# Substitutions in a minibinder against a Streptomyces TetR family regulator

The site on this Streptomyces TetR family transcriptional regulator poses a mixed chemical problem. Its helices present leucine, valine, methionine and alanine among arginines and acidic residues, so a binder must cover nonpolar surface while accommodating both kinds of charge.

Target sequence: MRGCPFLDAAAEYPDPDSAVHSCARDRKLLMLRLVTDLVTELGCREPAALAEQLVTLADGAAARARVLDDPEYGRHARAAAEILLDHARTGTG

Starting binder, 76 residues: DDEEDFLAFFGSDPEEYEEAFRRLIRAFRDADSEDEVVAIHDEILSEVPDLPAPLAQFFSDLSMWRILYAIIRRIP

Backbone model:
Amino acid sequence: MRGCPFLDAAAEYPDPDSAVHSCARDRKLLMLRLVTDLVTELGCREPAALAEQLVTLADGAAARARVLDDPEYGRHARAAAEILLDHARTGTG
Amino acid sequence: DDEEDFLAFFGSDPEEYEEAFRRLIRAFRDADSEDEVVAIHDEILSEVPDLPAPLAQFFSDLSMWRILYAIIRRIP
């Protein structure tokens, strides 16, 4: 069972200065920046922290979907994300 | 072998990856319902084998698409 190609690449090339590891890191940082920009449009407090939580949920769901052979595992990440988003949007959760 | 394969897979311009993200978000914003969002996602998945590497990378990571839509529908 393979996980995310960039997570696999970072595990196989653990030297953070290797070209493969550096590309995997840069790709993950790019997605985080893009999600942060999107979350910032919500007008919530601390959009960077929320974006970190959301990409963590997404990466976890991807890993579990592959290991458990369940392509619908993203529904669980979405359920958790909606709790976080509703809490951030209202300031009360 | 493995290093060259990963670098060939990743070696495309990150601006293409970013543009793919922005196009997806625009499509999700314009969708009238979650059913249309699912249809957009399914159409993209059917085209992944024909996509350039940066787009294939982006869409193979689309376990996020459900979270992206959850964000989008909450934007005022």

Every structure and outcome here reflects a prediction model's reading of the interface rather than a laboratory measurement. Each round applies substitutions to the running best and is judged against it.

## Round 1: Gln57Asn/Ile67Glu/Arg73Ser

Binder Gln57 touches target Phe6 and Arg27, and binder Arg73 pairs with target Glu82. Ile67, in the binder's fifth helix, sits among target Leu54, Leu57, Ala58, Ala77 and Ala81.

The substitutions are predicted to weaken binding greatly, and no reliable pose emerges. Burying a carboxylate in that nonpolar pocket is a likely cause, although its effect is not isolated.

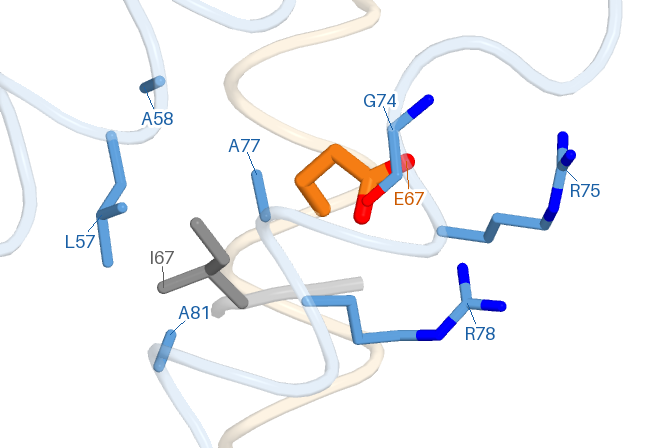
Binder Ile67Glu near target Leu57, Ala58, Ala77 and Ala81, with the old side chain gray, the new one orange and target residues blue. In every panel, a dashed line is a polar contact in that particular model; the text goes by what most predictions agree on, which may be fewer bonds.

## Round 2: Glu34Asp/Ile67Lys/Arg74Lys

Binder Glu34 pairs with target Arg78, Ile67 fills its pocket, and binder Arg74 forms salt bridges to target Glu82 and Asp86.

Strong destabilization of the complex is predicted. The pose shifts, Asp34 and Lys74 hold no lasting contacts, and Lys67 only grazes target Arg78. With the previous round, this suggests that the pocket accepts neither charge.

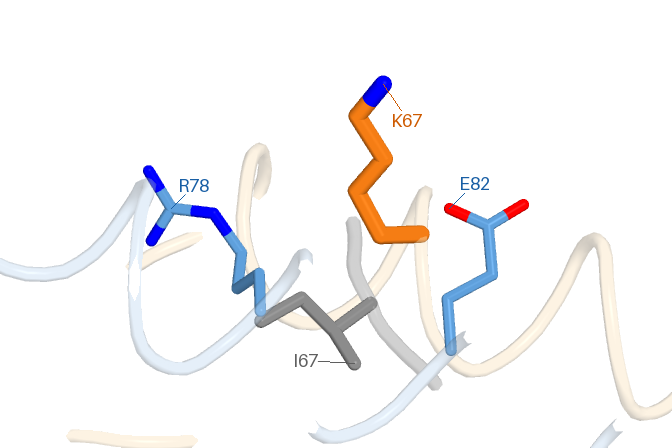
Binder Ile67Lys near target Arg78 and Glu82, with the old binder overlaid on the new pose.

## Round 3: Phe6Tyr/Phe10Ile/Ser12Gly/Ser63Pro

In the binder's first helix, Phe6 rests on target Ala9 and Val20, and Phe10 on target Phe6. The binder's loop residue Ser12 has no regular partner, while its Ser63 hydrogen-bonds to the backbone of target Ala58.

This set is predicted to strengthen binding and becomes the running best. Tyr6 additionally reaches target Glu12 and Tyr13, and Ile10 adds target Ala9, Val20 and Cys23. The Gly12 backbone hydrogen-bonds to target Arg27, and Pro63 lies against target Ala61, Ala62 and Gly74. Broader packing probably helps, but no single substitution can take the credit.

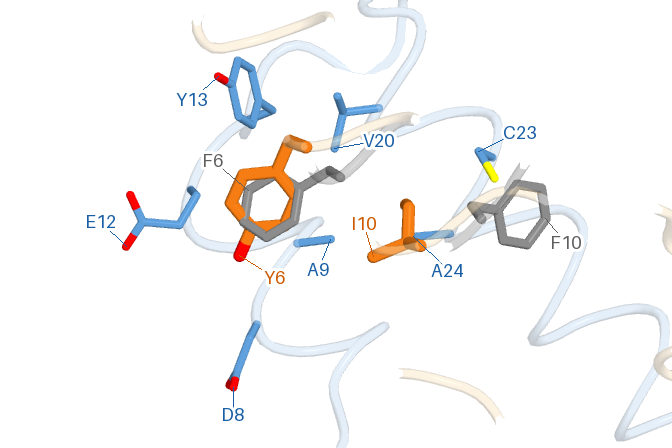
Binder Phe6Tyr/Phe10Ile near target Ala9, Glu12, Tyr13, Val20 and Cys23.

## Round 4: Pro54Ala/Gln57Asn/Asp61Ser/Tyr69Trp

Binder Gln57, in the fourth helix, now contacts target Pro5. Binder Pro54, Asp61 and Tyr69 have no persistent partners.

Predicted binding weakens. Asn57 only brushes target Pro5 and Phe6, Ser61 brushes target Cys4, and the other two remain unengaged. These small differences do not identify a cause.

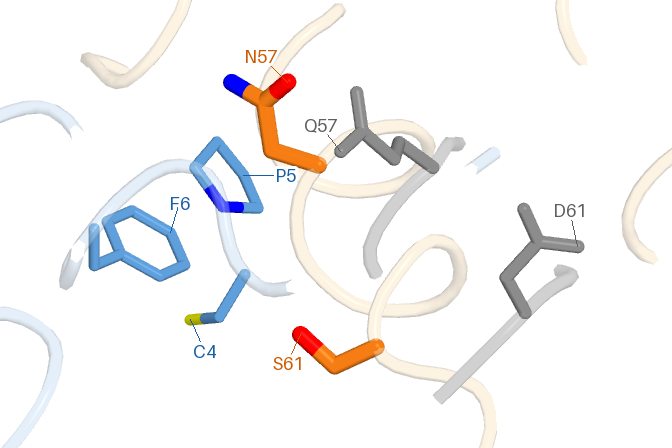
Binder Gln57Asn/Asp61Ser near target Cys4, Pro5 and Phe6, with the old binder overlaid on the new pose.

## Round 5: Glu3Ile/Tyr17Val/Arg22Met/Leu62Glu

Binder Glu3 contacts target Tyr13, Ala19 and Val20. In the binder's second helix, Tyr17 covers target Phe6, Arg27, Leu30 and Met31, and Arg22 touches target Leu34 and pairs with target Asp37. Binder Leu62 has no steady partner.

The variant is predicted to destabilize the complex severely. Ile3 keeps only target Tyr13, Val17 keeps only target Leu30, and Met22 disengages. Glu62 meets target Glu72, which loses its salt bridge to binder Arg66. Reduced coverage and lost charge pairs may both contribute.

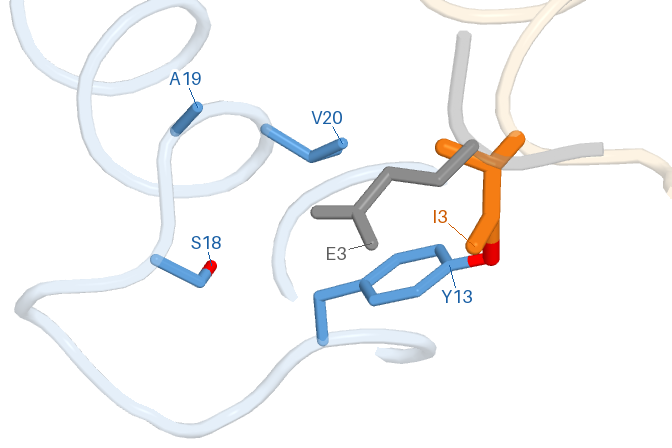
Binder Glu3Ile near target Tyr13, Ser18, Ala19 and Val20.

## Round 6: Pro54Ala

Pro54, in the binder's fourth helix, makes no sustained contact with the target.

Alanine here is predicted to weaken binding. Yet Ala54 gains packing on target Pro5 and Phe6, and binder Phe9 reaches target Pro5, so contacts do not explain the loss. Proline's rigidity may help shape the binder, and its removal could also underlie round 4.

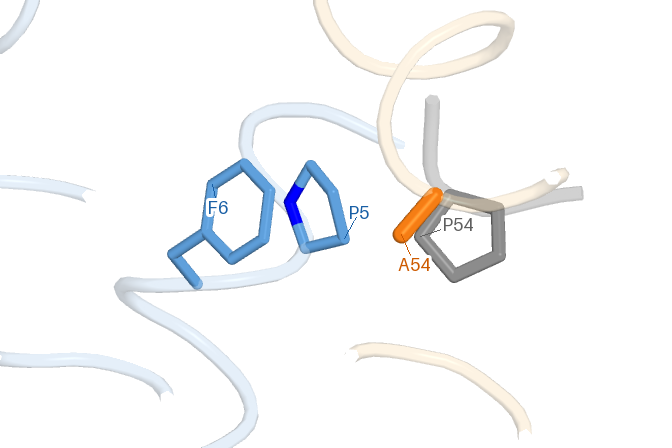
Binder Pro54Ala near target Pro5 and Phe6.

## Round 7: Phe58Pro

Phe58, in the same binder helix, lies against target Met31.

The substitution is predicted to stabilize the complex and is carried forward. Pro58 itself has no stable contact, but binder Gln57 and Asp61 now hydrogen-bond to the backbone of target Met1, and binder Phe9 meets target Pro5. Other contacts lapse, including the salt bridge from binder Arg66 to target Glu72. Any benefit appears indirect, perhaps through repositioning of this segment.

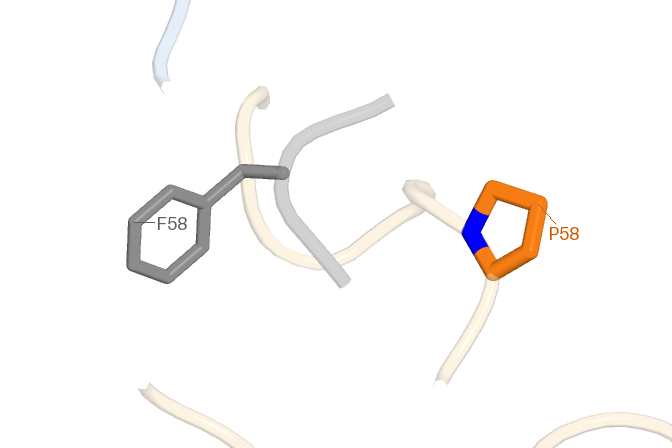
Binder Phe58Pro, with the old binder overlaid on the new pose and no target residue close enough to draw.

## Round 8: Ile44Val/Pro58Phe/Leu68Ile

Binder Ile44 and Pro58 lack steady partners, and binder Leu68 skims target Val35 and Leu38.

The prediction is for weaker binding. Val44 stays unengaged and Ile68 skims only target Leu38. Phe58 contacts target Cys4, Pro5, Phe6 and Met31, while binder Asp61 loses its hydrogen bond to target Met1. This is consistent with undoing round 7, although the other substitutions may contribute.

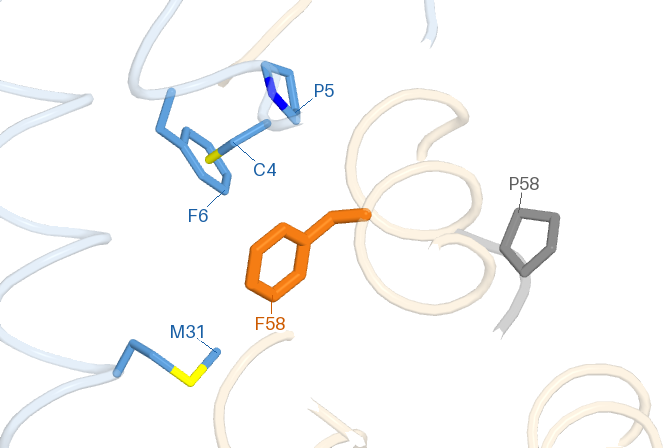
Binder Pro58Phe near target Cys4, Pro5, Phe6 and Met31, with the old binder overlaid on the new pose.

## Round 9: Leu7Met/Phe9Tyr/Glu18Ala/Ile75Leu

Binder Leu7 touches target Ala19 and Val20. Binder Phe9, Glu18 and Ile75 touch target Pro5, Leu34 and Glu41, respectively.

Predicted binding is essentially unchanged, and the running best stays. Met7 trades target Ala19 for Cys23, Tyr9 and Ala18 keep their partners, and Leu75 adds target Leu42. Largely preserved packing may explain the tolerance. The hydrogen bonds to target Met1 disappear, so they seem dispensable.

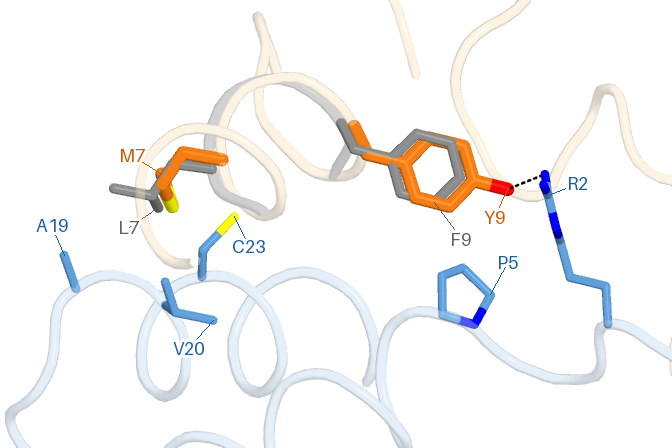
Binder Leu7Met/Phe9Tyr near target Pro5, Ala19, Val20 and Cys23.

## Round 10: Glu3Ala/Glu34Asn/Ala70Val

Binder Glu3 contacts target Tyr13 and Val20, and binder Glu34 pairs with target Arg78. Binder Ala70 lightly touches target Arg78, Glu82 and Leu85.

Together these are predicted to destabilize the complex. Val70 packs more fully on the same partners, but Ala3 loses target Val20, and neutral Asn34 cannot form the salt bridge. Those losses plausibly outweigh the added packing.

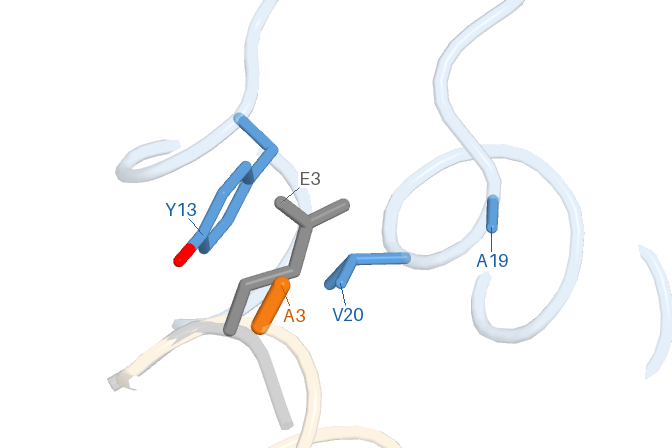
Binder Glu3Ala near target Tyr13, Ala19 and Val20.

## Round 11: Tyr17Leu/Gln57Asn/Pro58Phe

Binder Tyr17 lies on target Arg27 and Leu30, binder Gln57 hydrogen-bonds to the backbone of target Met1 and Gly3, and Pro58 has no regular partner.

Stronger binding is predicted, making this the running best. Leu17 keeps both partners and Asn57 meets target Pro5. Phe58 now covers target Arg27, Leu30, Met31 and Leu34, a different placement from round 8. The smaller Leu17 may leave room for the ring, so phenylalanine's value seems to depend on its neighbors.

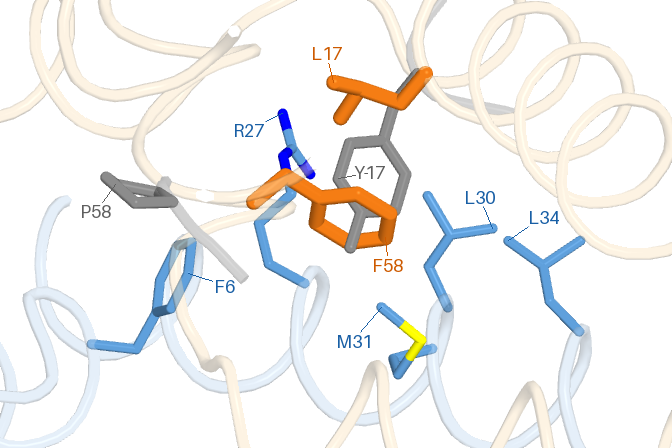
Binder Tyr17Leu/Pro58Phe near target Phe6, Arg27, Leu30, Met31 and Leu34.

## Round 12: Ile10Met/Gly11Val/Ile25Thr/Arg74Glu

Binder Ile10 contacts target Phe6, Cys23 and Ala24, and the binder's Gly11 backbone hydrogen-bonds to target Arg27. Binder Ile25 rests on target Leu38, and binder Arg74 pairs with target Asp86 near target Arg89.

Predicted binding weakens sharply. Met10 and Thr25 retain their partners, but Val11 loses the hydrogen bond. Glu74 pairs with target Arg89 while facing the like charge of Asp86. Binder Phe58 also leaves target Arg27, Leu30 and Leu34, so the damage is probably distributed.

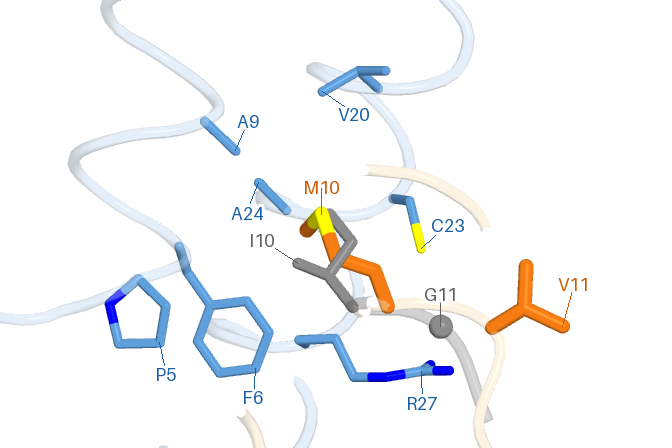
Binder Ile10Met/Gly11Val near target Phe6, Ala9, Cys23, Ala24 and Arg27.

## Round 13: Arg29Glu/Phe58Tyr/Arg66Lys/Arg74His

Binder Arg29, Arg66 and Arg74 form salt bridges to target Glu41, Glu72 and Asp86, respectively. Binder Phe58 covers the patch around target Leu30 and Met31.

The complex is predicted to be far less stable. Glu29 disengages, Lys66 touches only target Arg78, and His74 keeps a hydrogen bond to target Asp86. Tyr58 contacts target Phe6 and Met31 but leaves the rest of the patch. The lost salt bridges and displaced ring are both plausible causes.

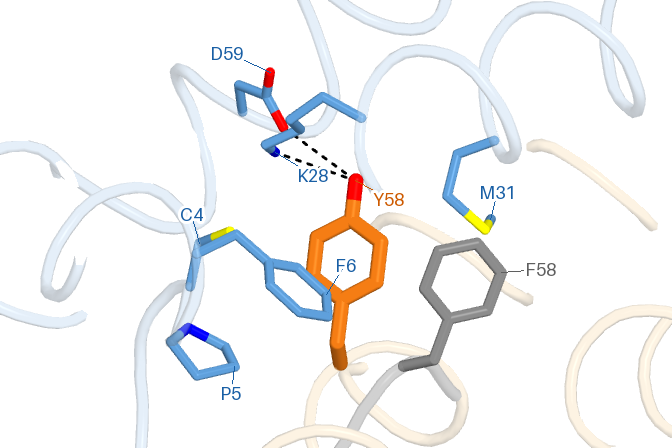
Binder Phe58Tyr near target Phe6 and Met31, with the old binder overlaid on the new pose.

## Round 14: Glu3Leu/Gly11Arg/Arg66Glu/Arg74Gln

Binder Glu3 touches target Tyr13 and Val20, and Gly11 hydrogen-bonds to target Arg27. Binder Arg66 and Arg74 pair with target Glu72 and Asp86.

A large loss of binding is predicted. Leu3 retains only packing on target Tyr13, and Arg11 scarcely reaches target Arg27. Glu66 pairs with target Arg78, and Gln74 hydrogen-bonds to target Arg89. These new polar contacts apparently cannot offset the combined losses.

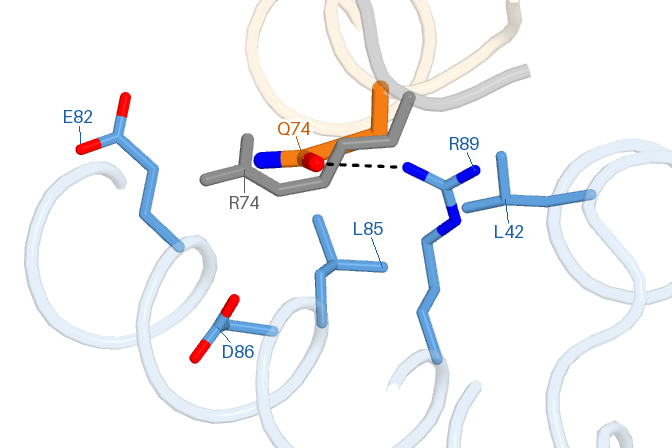
Binder Arg74Gln near target Leu42, Glu82, Leu85, Asp86 and Arg89.

## Round 15: Glu16Asp/Asp30Gly/Leu62Asp

Glu16 and Asp30, in the binder's second helix, have no lasting target contacts. Binder Leu62 grazes target Pro71.

These substitutions are predicted to destabilize the complex greatly. Asp16 and Gly30 remain unengaged, and Asp62 brushes target Gly3 and Cys4. Binder Gly11 loses its hydrogen bond to target Arg27, and binder Phe21 leaves target Leu38. Local contacts explain little, but aspartate and glycine form helices poorly and may disturb the fold.

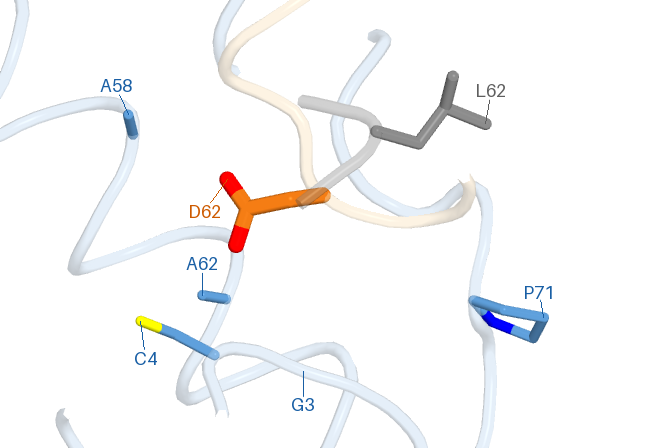
Binder Leu62Asp near target Gly3, Cys4 and Pro71.

## Round 16: Pro63Asn

Pro63, at the start of the binder's fifth helix, sits against target Ala61, Ala62 and Gly74.

Asparagine is predicted to weaken binding. Asn63 gains a hydrogen bond to the backbone of target Gly74 but loses target Ala62. Since the earlier serine also offered a hydrogen bond, compact, rigid packing appears to suit this spot better than a polar side chain.

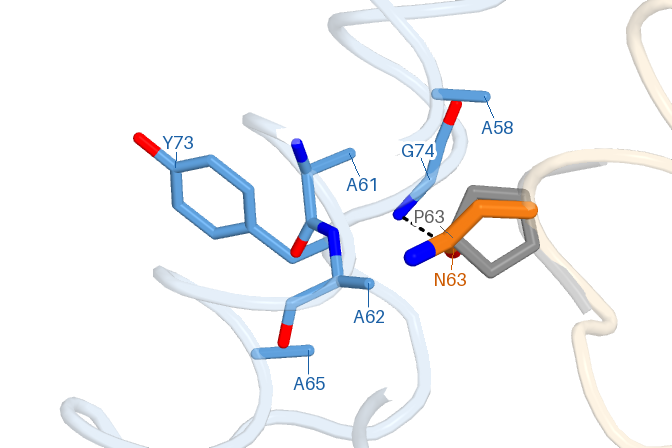
Binder Pro63Asn near target Ala61, Ala62 and Gly74.

## The final design and what the target favors

The overall best comes from round 11. It carries Phe6Tyr/Phe10Ile/Ser12Gly/Tyr17Leu/Gln57Asn/Ser63Pro, has a confidently modelled interface, and is predicted to bind far more strongly than the starting binder.

Final sequence: DDEEDYLAFIGGDPEELEEAFRRLIRAFRDADSEDEVVAIHDEILSEVPDLPAPLANFFSDLPMWRILYAIIRRIP

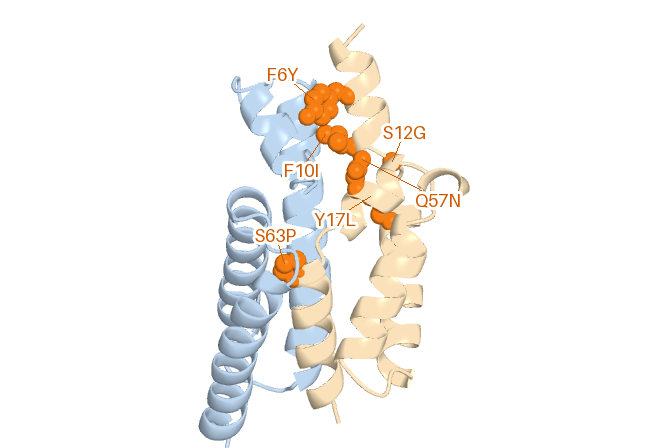
The whole final complex, with the target pale blue, the binder pale orange and side chains that differ from the start as orange spheres.

The predictions favor a nonpolar center. Binder Ile67 and Ile71 occupy the surface around target Leu54, while binder Leu17, Phe21, Ile25 and Phe58 cover the helix from target Arg27 to Leu38. Phe58 is favored in the company of Leu17 and Asn57. The binder's first helix contributes Glu3, Tyr6, Leu7 and Ile10 around target Val20, followed by glycines whose backbones meet target Arg27.

At the rim, the predictions favor complementary charges: binder Arg29, Arg66 and Arg74 opposite target Glu41, Glu72 and Asp86, and binder Glu34 opposite target Arg78. These preferences rest on combined substitutions, whereas the prolines at binder positions 54 and 63 are each supported by a single one.

The predictions disfavor variants that put a charge at binder position 67, replace Gly11 with a bulky residue, break the rim salt bridges or add helix-weakening residues, even where new contacts form.